An isoleucine lying beside two glycines on a helix marks this site on the anti-sigma F factor antagonist from Eubacteriales. Glycine has no side chain, so a binder can approach the isoleucine closely.

The target sequence: MKIECKKINRTLLVKLYGEIDHHYTEDIRDKIDREFNKQGCNNIILDFEDVGFMDSSGIGMIIGRYKIAQEKGGKACAFGLKDNAKRIFDMSGLNKLIACFQTKEEAINSI

The starting minibinder, 87 residues long: VRFIDLDPDDDDEFWNKVIGIFIKNLYEYLKEKAKEKGLPLSKVKFKFDFDGEYTITVSYDDKKGILKVTRKKGKEIKIKRFKVEEQ

Modelled complex:
Amino acid sequence: MKIECKKINRTLLVKLYGEIDHHYTEDIRDKIDREFNKQGCNNIILDFEDVGFMDSSGIGMIIGRYKIAQEKGGKACAFGLKDNAKRIFDMSGLNKLIACFQTKEEAINSI
Amino acid sequence: VRFIDLDPDDDDEFWNKVIGIFIKNLYEYLKEKAKEKGLPLSKVKFKFDFDGEYTITVSYDDKKGILKVTRKKGKEIKIKRFKVEEQ
Repeated sequence: MKIECKKINRTLLVKLYGEIDHHYTEDIRDKIDREFNKQGCNNIILDFEDVGFMDSSGIGMIIGRYKIAQEKGGKACAFGLKDNAKRIFDMSGLNKLIACFQTKEEAINSI
Repeated sequence: VRFIDLDPDDDDEFWNKVIGIFIKNLYEYLKEKAKEKGLPLSKVKFKFDFDGEYTITVSYDDKKGILKVTRKKGKEIKIKRFKVEEQ
């Protein structure tokens, strides 16, 4: 499990790698929240292109990041979901809360 | 199936939106769990952690037709109740 953060204007681009499960969600949450506040962002984009697996704890982590963006008057979205992660995202109903795009460019242009 | 929020003014805008989006999925999951165990819907519940901060409990009262979602964070407890109506 690896996480990388990059600032683009007022947007925190968060790239996640590997498997997202209850063993890592606390660390992911803490890193994203720390960088989001430190960088002065109000939007969050989650990059799932290199995520091979996600369980239900990942859904909660994503909703939590939507909450912190909303508290700053910003937006949250995702891109690159595939396979299991896409299935879990859609089956949970999360796609009704957070827009998901196929590419980075689409996600950046949506905010 | 329709869900009527019995506590519309008790929660903030975020939680009202989130629970409203997921309430059908929570209800369907509870029904699947009851079917797997061979129990009435009122005899099952499920509980899960949410974002490392909240414990969510879902249960159903079949006498009143009410789906209950309890959200706990430390000592804080919030309860949302939905009347479940067939359509």

All structures and binding effects here are computed estimates, still awaiting experimental confirmation.

That isoleucine is the target's Ile63. Against it the binder places Phe14, Val18 and Phe22 from its first helix and Phe50 from its second strand. Every mutation is in the binder, and each mutant is built on and compared with the current lead, initially the starting design.

We begin with I21V, F50A and D51A. Helical Ile21 rests on the target's Gly93, Lys96 and Leu97, and Phe50 covers Gly60 and Ile63. Asp51, in a loop, touches Gly60, forms a salt bridge with the target's Arg65 and hydrogen-bonds through its backbone to Arg29. Adding these mutations is predicted to weaken binding. No reliable bound structure emerges. Lost nonpolar surface and a lost charge are both plausible causes.

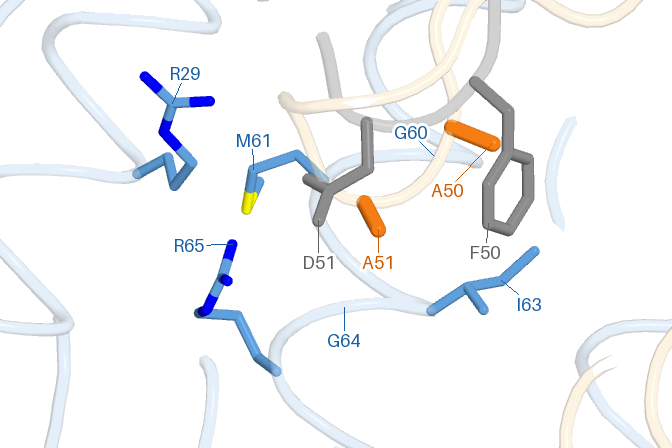
D51A and F50A near the target's Arg29, Gly60, Ile63 and Arg65, with old side chains gray, new ones orange and target residues blue. These views use one predicted model apiece and draw its polar contacts as dashes; the discussion ignores those that don't recur across predictions.

D51H changes only the aspartate that pairs with the target's Arg65. Here the prediction is that binding goes down. The mutant cannot be placed with confidence, but histidine is bulkier and mostly neutral, so it probably cannot replace a carboxylate beside arginine.

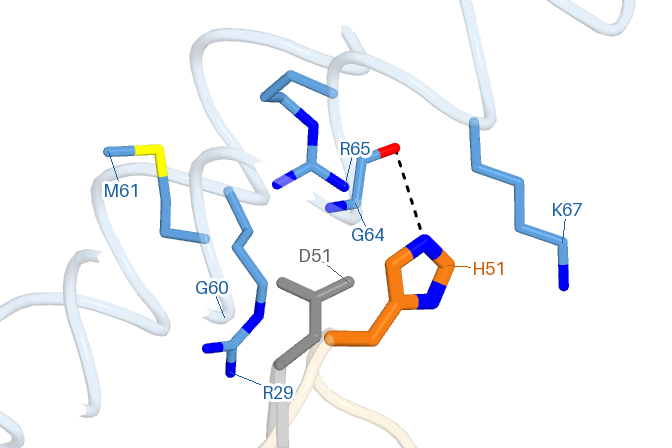
D51H near the target's Arg29, Gly60 and Arg65.

Now take V18S, F50Y and D51Q. Val18 and Phe50 both lean on the target's Ile63, while Asp51 supplies the salt bridge. This mutant is expected to bind more loosely than the current lead. Its contacts are uncertain. Serine may be too small and polar for Ile63, and glutamine has no charge to offer Arg65, but we cannot separate the three effects.

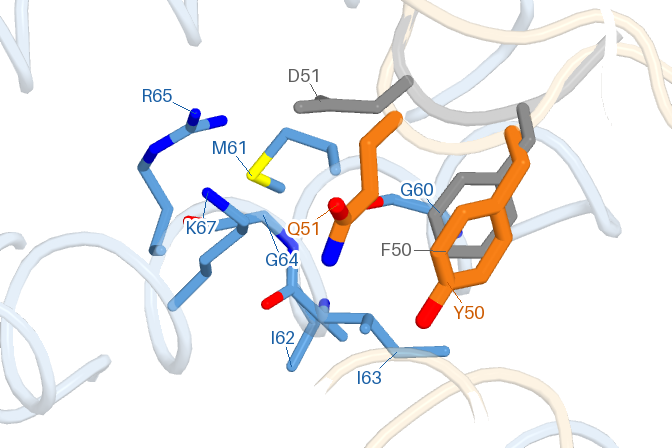
D51Q and F50Y, overlaid on the earlier design's pose, near the target's Gly60, Ile63 and Arg65.

Consider I21P, F22Y and E53Y. Ile21 and Phe22 meet the target around Gly93, with Phe22 also reaching Ile63, Ser92 and Leu94; the loop residue Glu53 only grazes the target's Arg29. With these changes, modelled binding is weaker, and no dependable pose is found. Proline tends to break a helix from within, which could disturb several contacts at once, although either tyrosine may contribute.

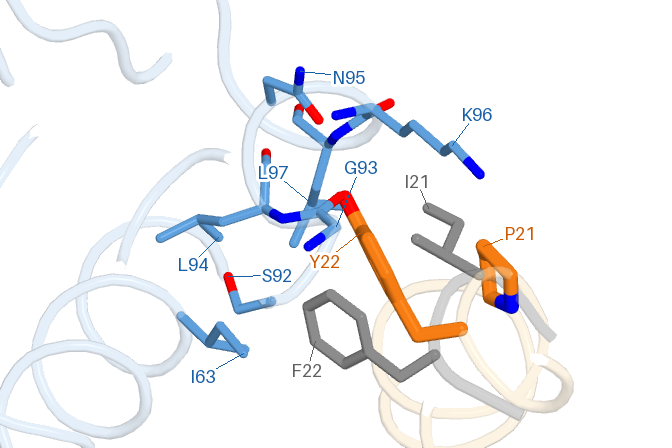
F22Y and I21P, superimposed on the earlier pose, near the target's Ile63, Gly93 and Leu97.

K17E reverses the charge of a helical lysine that hydrogen-bonds to the target's Tyr66 and lies against Leu97. The computed call is that binding falls. We have no trustworthy structure to inspect, but the shorter glutamate may fail to reproduce those contacts, or its charge may be unwelcome here.

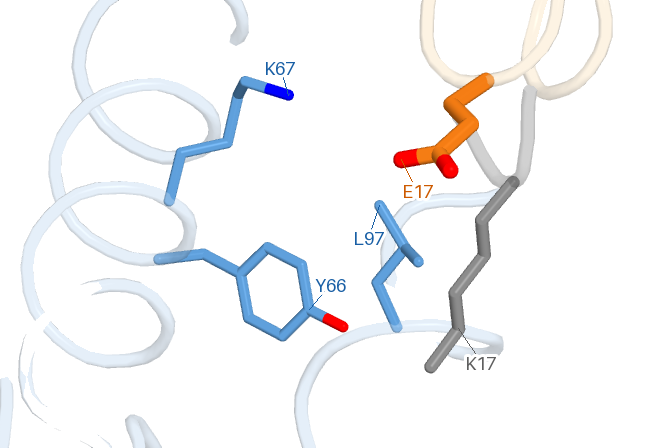
K17E beside the target's Tyr66, Lys67 and Leu97.

Next come F14E, F22M and D51E. Phe14 lies across the target's Ile63, Tyr66 and Lys67, Phe22 spans Ile63 and Leu94, and Asp51 pairs with Arg65. The predicted result is a looser binder than the current lead. Its placement is unresolved. A charge in place of the Phe14 ring is a reasonable suspect, but this mutant cannot judge any one mutation.

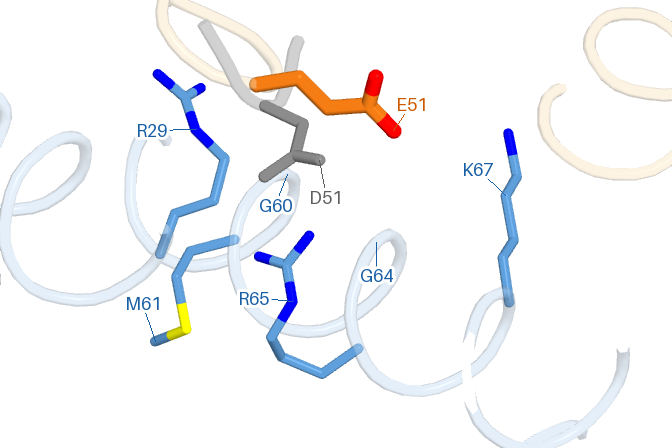
D51E near the target's Arg29, Arg65 and Lys67.

V18I, F22N and N25G all fall in the first helix. Val18 and Phe22 share the target's Ile63, and Asn25 hydrogen-bonds to the target backbone at Met91 and Ser92. Adding the three is expected to make binding weaker. No convincing complex results. Asparagine probably suits the nonpolar contacts of position 22 poorly, while glycine removes a hydrogen-bonding side chain and may loosen the helix.

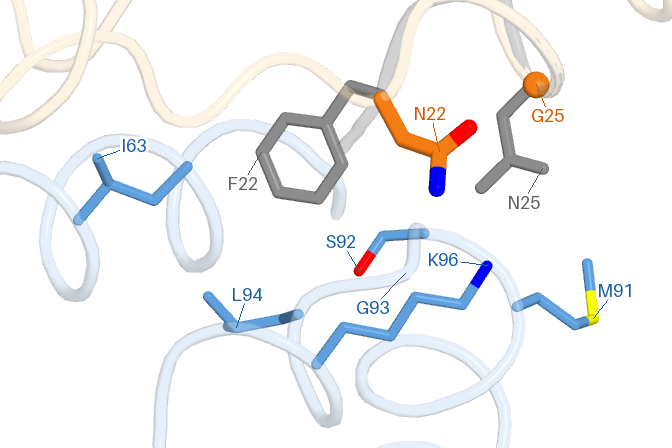
F22N and N25G, set onto the earlier pose, near the target's Ile63, Met91 and Ser92.

F14Q, I21N and F22S replace three helical residues that together cover the target from Tyr66 across Ile63 to Leu97. Here the call is for lower predicted affinity. The bound arrangement is again uncertain. Polar side chains gain little by leaving water, so the helix has probably lost much of its reason to settle on this surface.

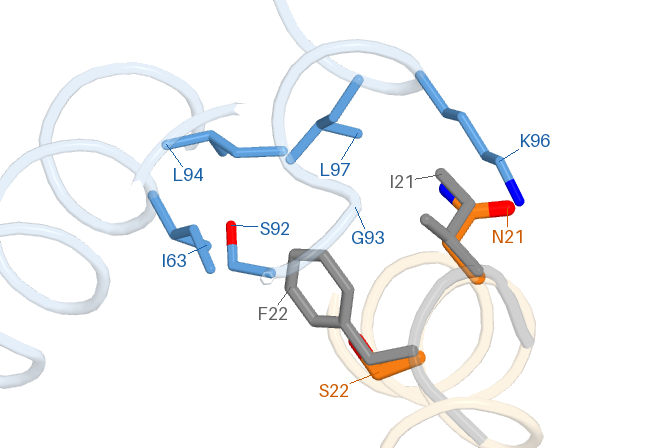
F22S and I21N, overlaid on the earlier pose, near the target's Ile63, Leu94 and Leu97.

Now pair F22M with E86N. Phe22 contacts the target's Ile63, Ser92, Gly93 and Leu94, whereas Glu86, in a loop near the binder's end, has no lasting target contact. This mutant is predicted to bind more tightly, and it becomes the current lead. Met22 keeps the same partners. The binder's Asn25 shifts, giving up its hydrogen bond to the Ser92 backbone, bonding to the Asp90 backbone and to Lys96, and touching Gly93. Lys17 and Ile21 both leave the target's Leu97. Flexible methionine may let the helix settle differently, though E86N cannot be excluded. The earlier mutant containing F22M therefore probably suffered from its other mutations.

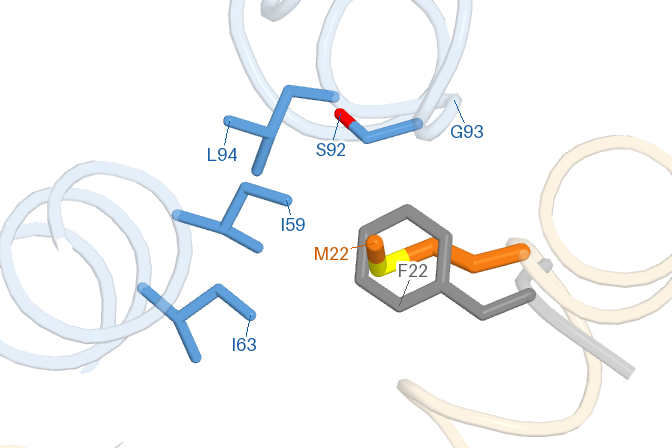
F22M among the target's Ile63, Ser92, Gly93 and Leu94.

D49P replaces an aspartate in the second strand that hydrogen-bonds to the target's Thr25. Adding it makes predicted binding much tighter, and it is carried forward. Pro49 gives up that bond and rests against the target's Ser57. Proline may hold this stretch of backbone in a suitable shape, and it may spare the cost of partly stripping water from a carboxylate. Notice that a hydrogen bond need not be worth keeping.

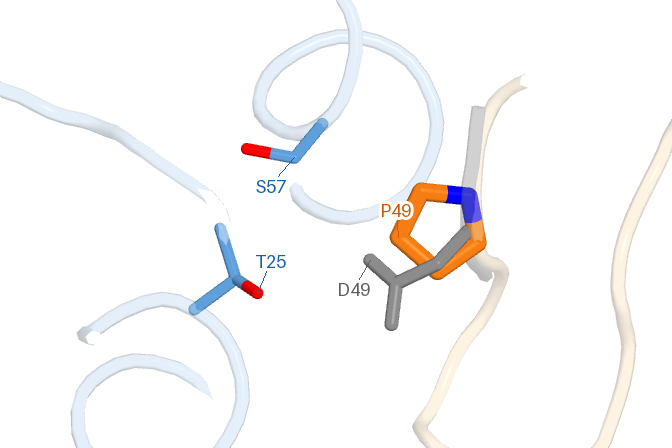
D49P with the target's Thr25 and Ser57.

F50Y, this time alone, adds a hydroxyl to the ring covering the target's Gly60 and Ile63. The computed call is that binding goes up, so Tyr50 joins the current lead. It touches the same residues as phenylalanine, and the contacts do not explain the gain.

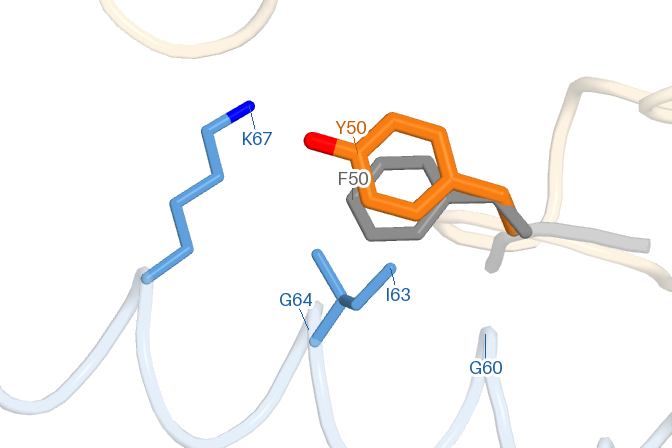
F50Y over the target's Gly60, Ile63 and Gly64.

Y50E then exchanges that ring on Gly60 and Ile63 for a carboxylate. The mutant is expected to bind far more loosely than the current lead, so tyrosine stays. Glu50 only brushes Gly60. Elsewhere, the binder's Phe46 gains contact with Ser56, and Asp51, which in the current lead pairs with the target's Lys67, returns to Arg29 and Arg65. These gains evidently do not compensate. A broad ring probably suits the bare helix surface at glycine much better than a charged group does.

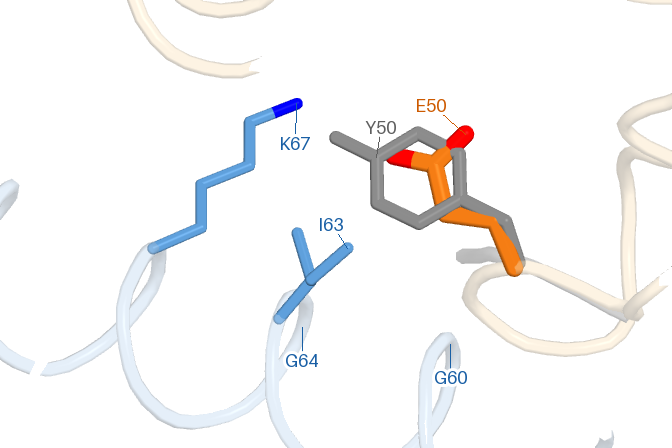
Y50E near the target's Gly60, Ile63 and Lys67.

G65N alters a glycine in the binder's fourth strand that makes no sustained contact with the target. Adding it should leave computed binding about the same, and it is not kept. Asn65 also stays clear of the target, which likely explains the indifference.

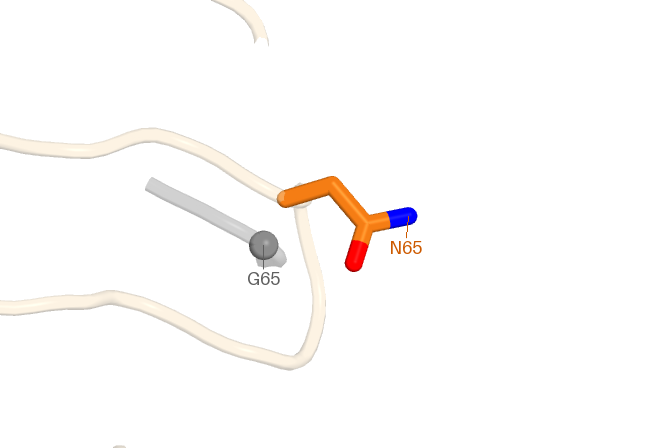
G65N, with no target residue close enough to draw.

Turn to F14E, V18L and G52E. Phe14 covers the target's Ile63, Tyr66 and Lys67, Val18 now touches Ile63, Tyr66 and Leu97, and the loop residue Gly52 skims Arg29. Here the prediction is a steep drop in binding, with no credible pose. Every mutant with glutamate or glutamine at position 14 has fared worse, suggesting that the ring matters, though other mutations were always present.

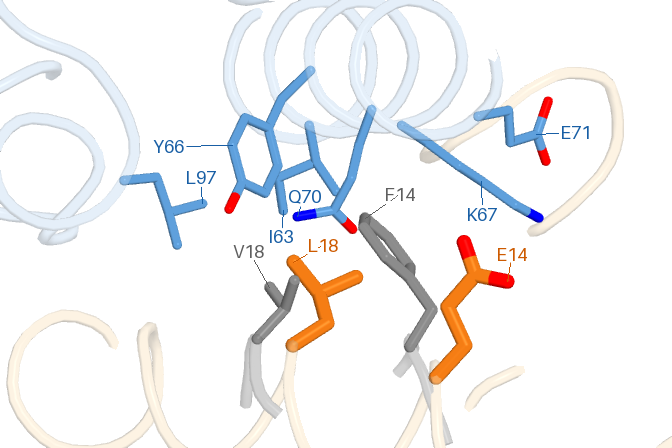
V18L and F14E, superimposed on the earlier pose, near the target's Ile63, Tyr66, Lys67 and Leu97.

Of L6E, I21K and K80I, only one lies at the interface. Ile21 at this stage touches the target's Lys96 and Leu97, while Leu6, in a loop, and Lys80, in the fifth strand, have no persistent target partner. The mutant is modelled as tighter than the current lead, and all three mutations are kept. Lys21 retains Leu97 alone, and Glu6 and Ile80 remain out of contact. In the second strand, Phe46 gains the target's Ser56 and Ile59, and Phe48 gains Ile63. Lysine's carbon chain can lie on leucine with its charge left in water, but the benefit may come from the strand's added packing, and no single mutation can claim it.

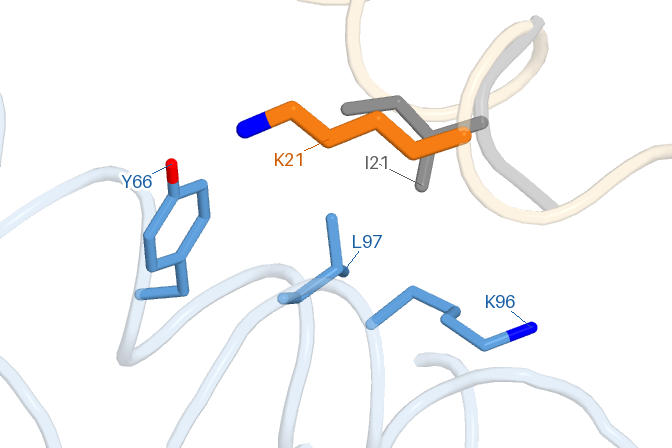
I21K near the target's Tyr66, Lys96 and Leu97.

F14W enlarges the ring lying on the target's Ile63, Tyr66 and Lys67. Adding it is predicted to make little difference to binding, and Phe14 stays. Trp14 keeps those contacts and hydrogen-bonds to the target's Gln70, but the binder's Val18 loses Ile63. The gain and the loss may cancel.

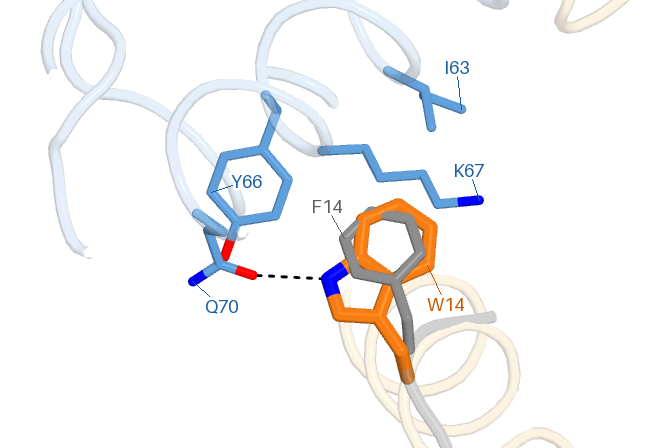
F14W against the target's Ile63, Tyr66, Lys67 and Gln70.

Consider M22Q, Y29H and K47E. Met22 now nestles among the target's Ile63, Ser92, Gly93, Leu94 and Leu97. The binder's Tyr29, on the same helix, rests on Met91, and Lys47, in the second strand, hydrogen-bonds through its backbone to the target's Ser56. The call is for sharply lower predicted binding, and the current lead stands. No reliable complex is obtained. Glutamine resembles methionine in size, so its polarity is a plausible culprit, although the other two mutations may share the blame.

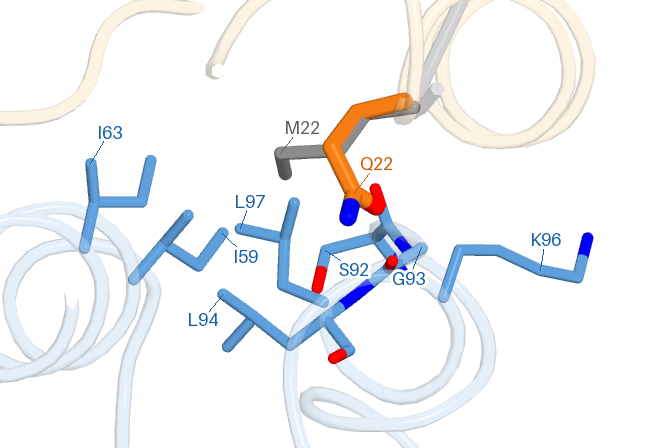
M22Q, set onto the earlier pose, among the target's Ile63, Ser92, Leu94 and Leu97.

The best design overall carries L6E, I21K, F22M, D49P, F50Y, K80I and E86N. It is predicted to bind far better than the starting design, with a confidently modelled interface.

Its sequence: VRFIDEDPDDDDEFWNKVIGKMIKNLYEYLKEKAKEKGLPLSKVKFKFPYDGEYTITVSYDDKKGILKVTRKKGKEIKIIRFKVENQ

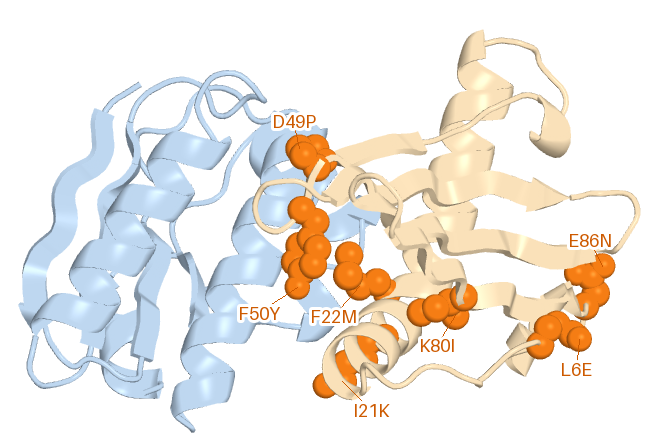
The whole final complex, with the target pale blue, the binder pale orange and side chains that differ from the start as orange spheres.

What does this target want? The predictions favor a binder that surrounds its Ile63 with a helix and a strand. On the binder's helix, they favor an aromatic ring at 14, a nonpolar residue such as valine at 18, and a nonpolar side chain at 22, with methionine in the best design. Position 21 accepts lysine against the target's Leu97. Asn25 supplies hydrogen bonds to the target's Asp90 backbone and Lys96, while Leu26 meets Ser92, and Tyr29 and Glu32 meet Met91.

On the binder's strand, Phe46 and Phe48 cover the target's Ser56 and Ile59, and the backbone of Lys47 bonds to Ser56. The clearest preferences, each isolated by a single mutation, are proline at 49 and tyrosine at 50. The predictions argue against glutamate at 50 and, in the starting design, against K17E and D51H, although neither Lys17 nor Asp51 is among the final design's main contacts. With less certainty, because the mutations came in groups, they also disfavor proline within the first helix and small polar or charged replacements for the nonpolar residues at 14, 18 and 22.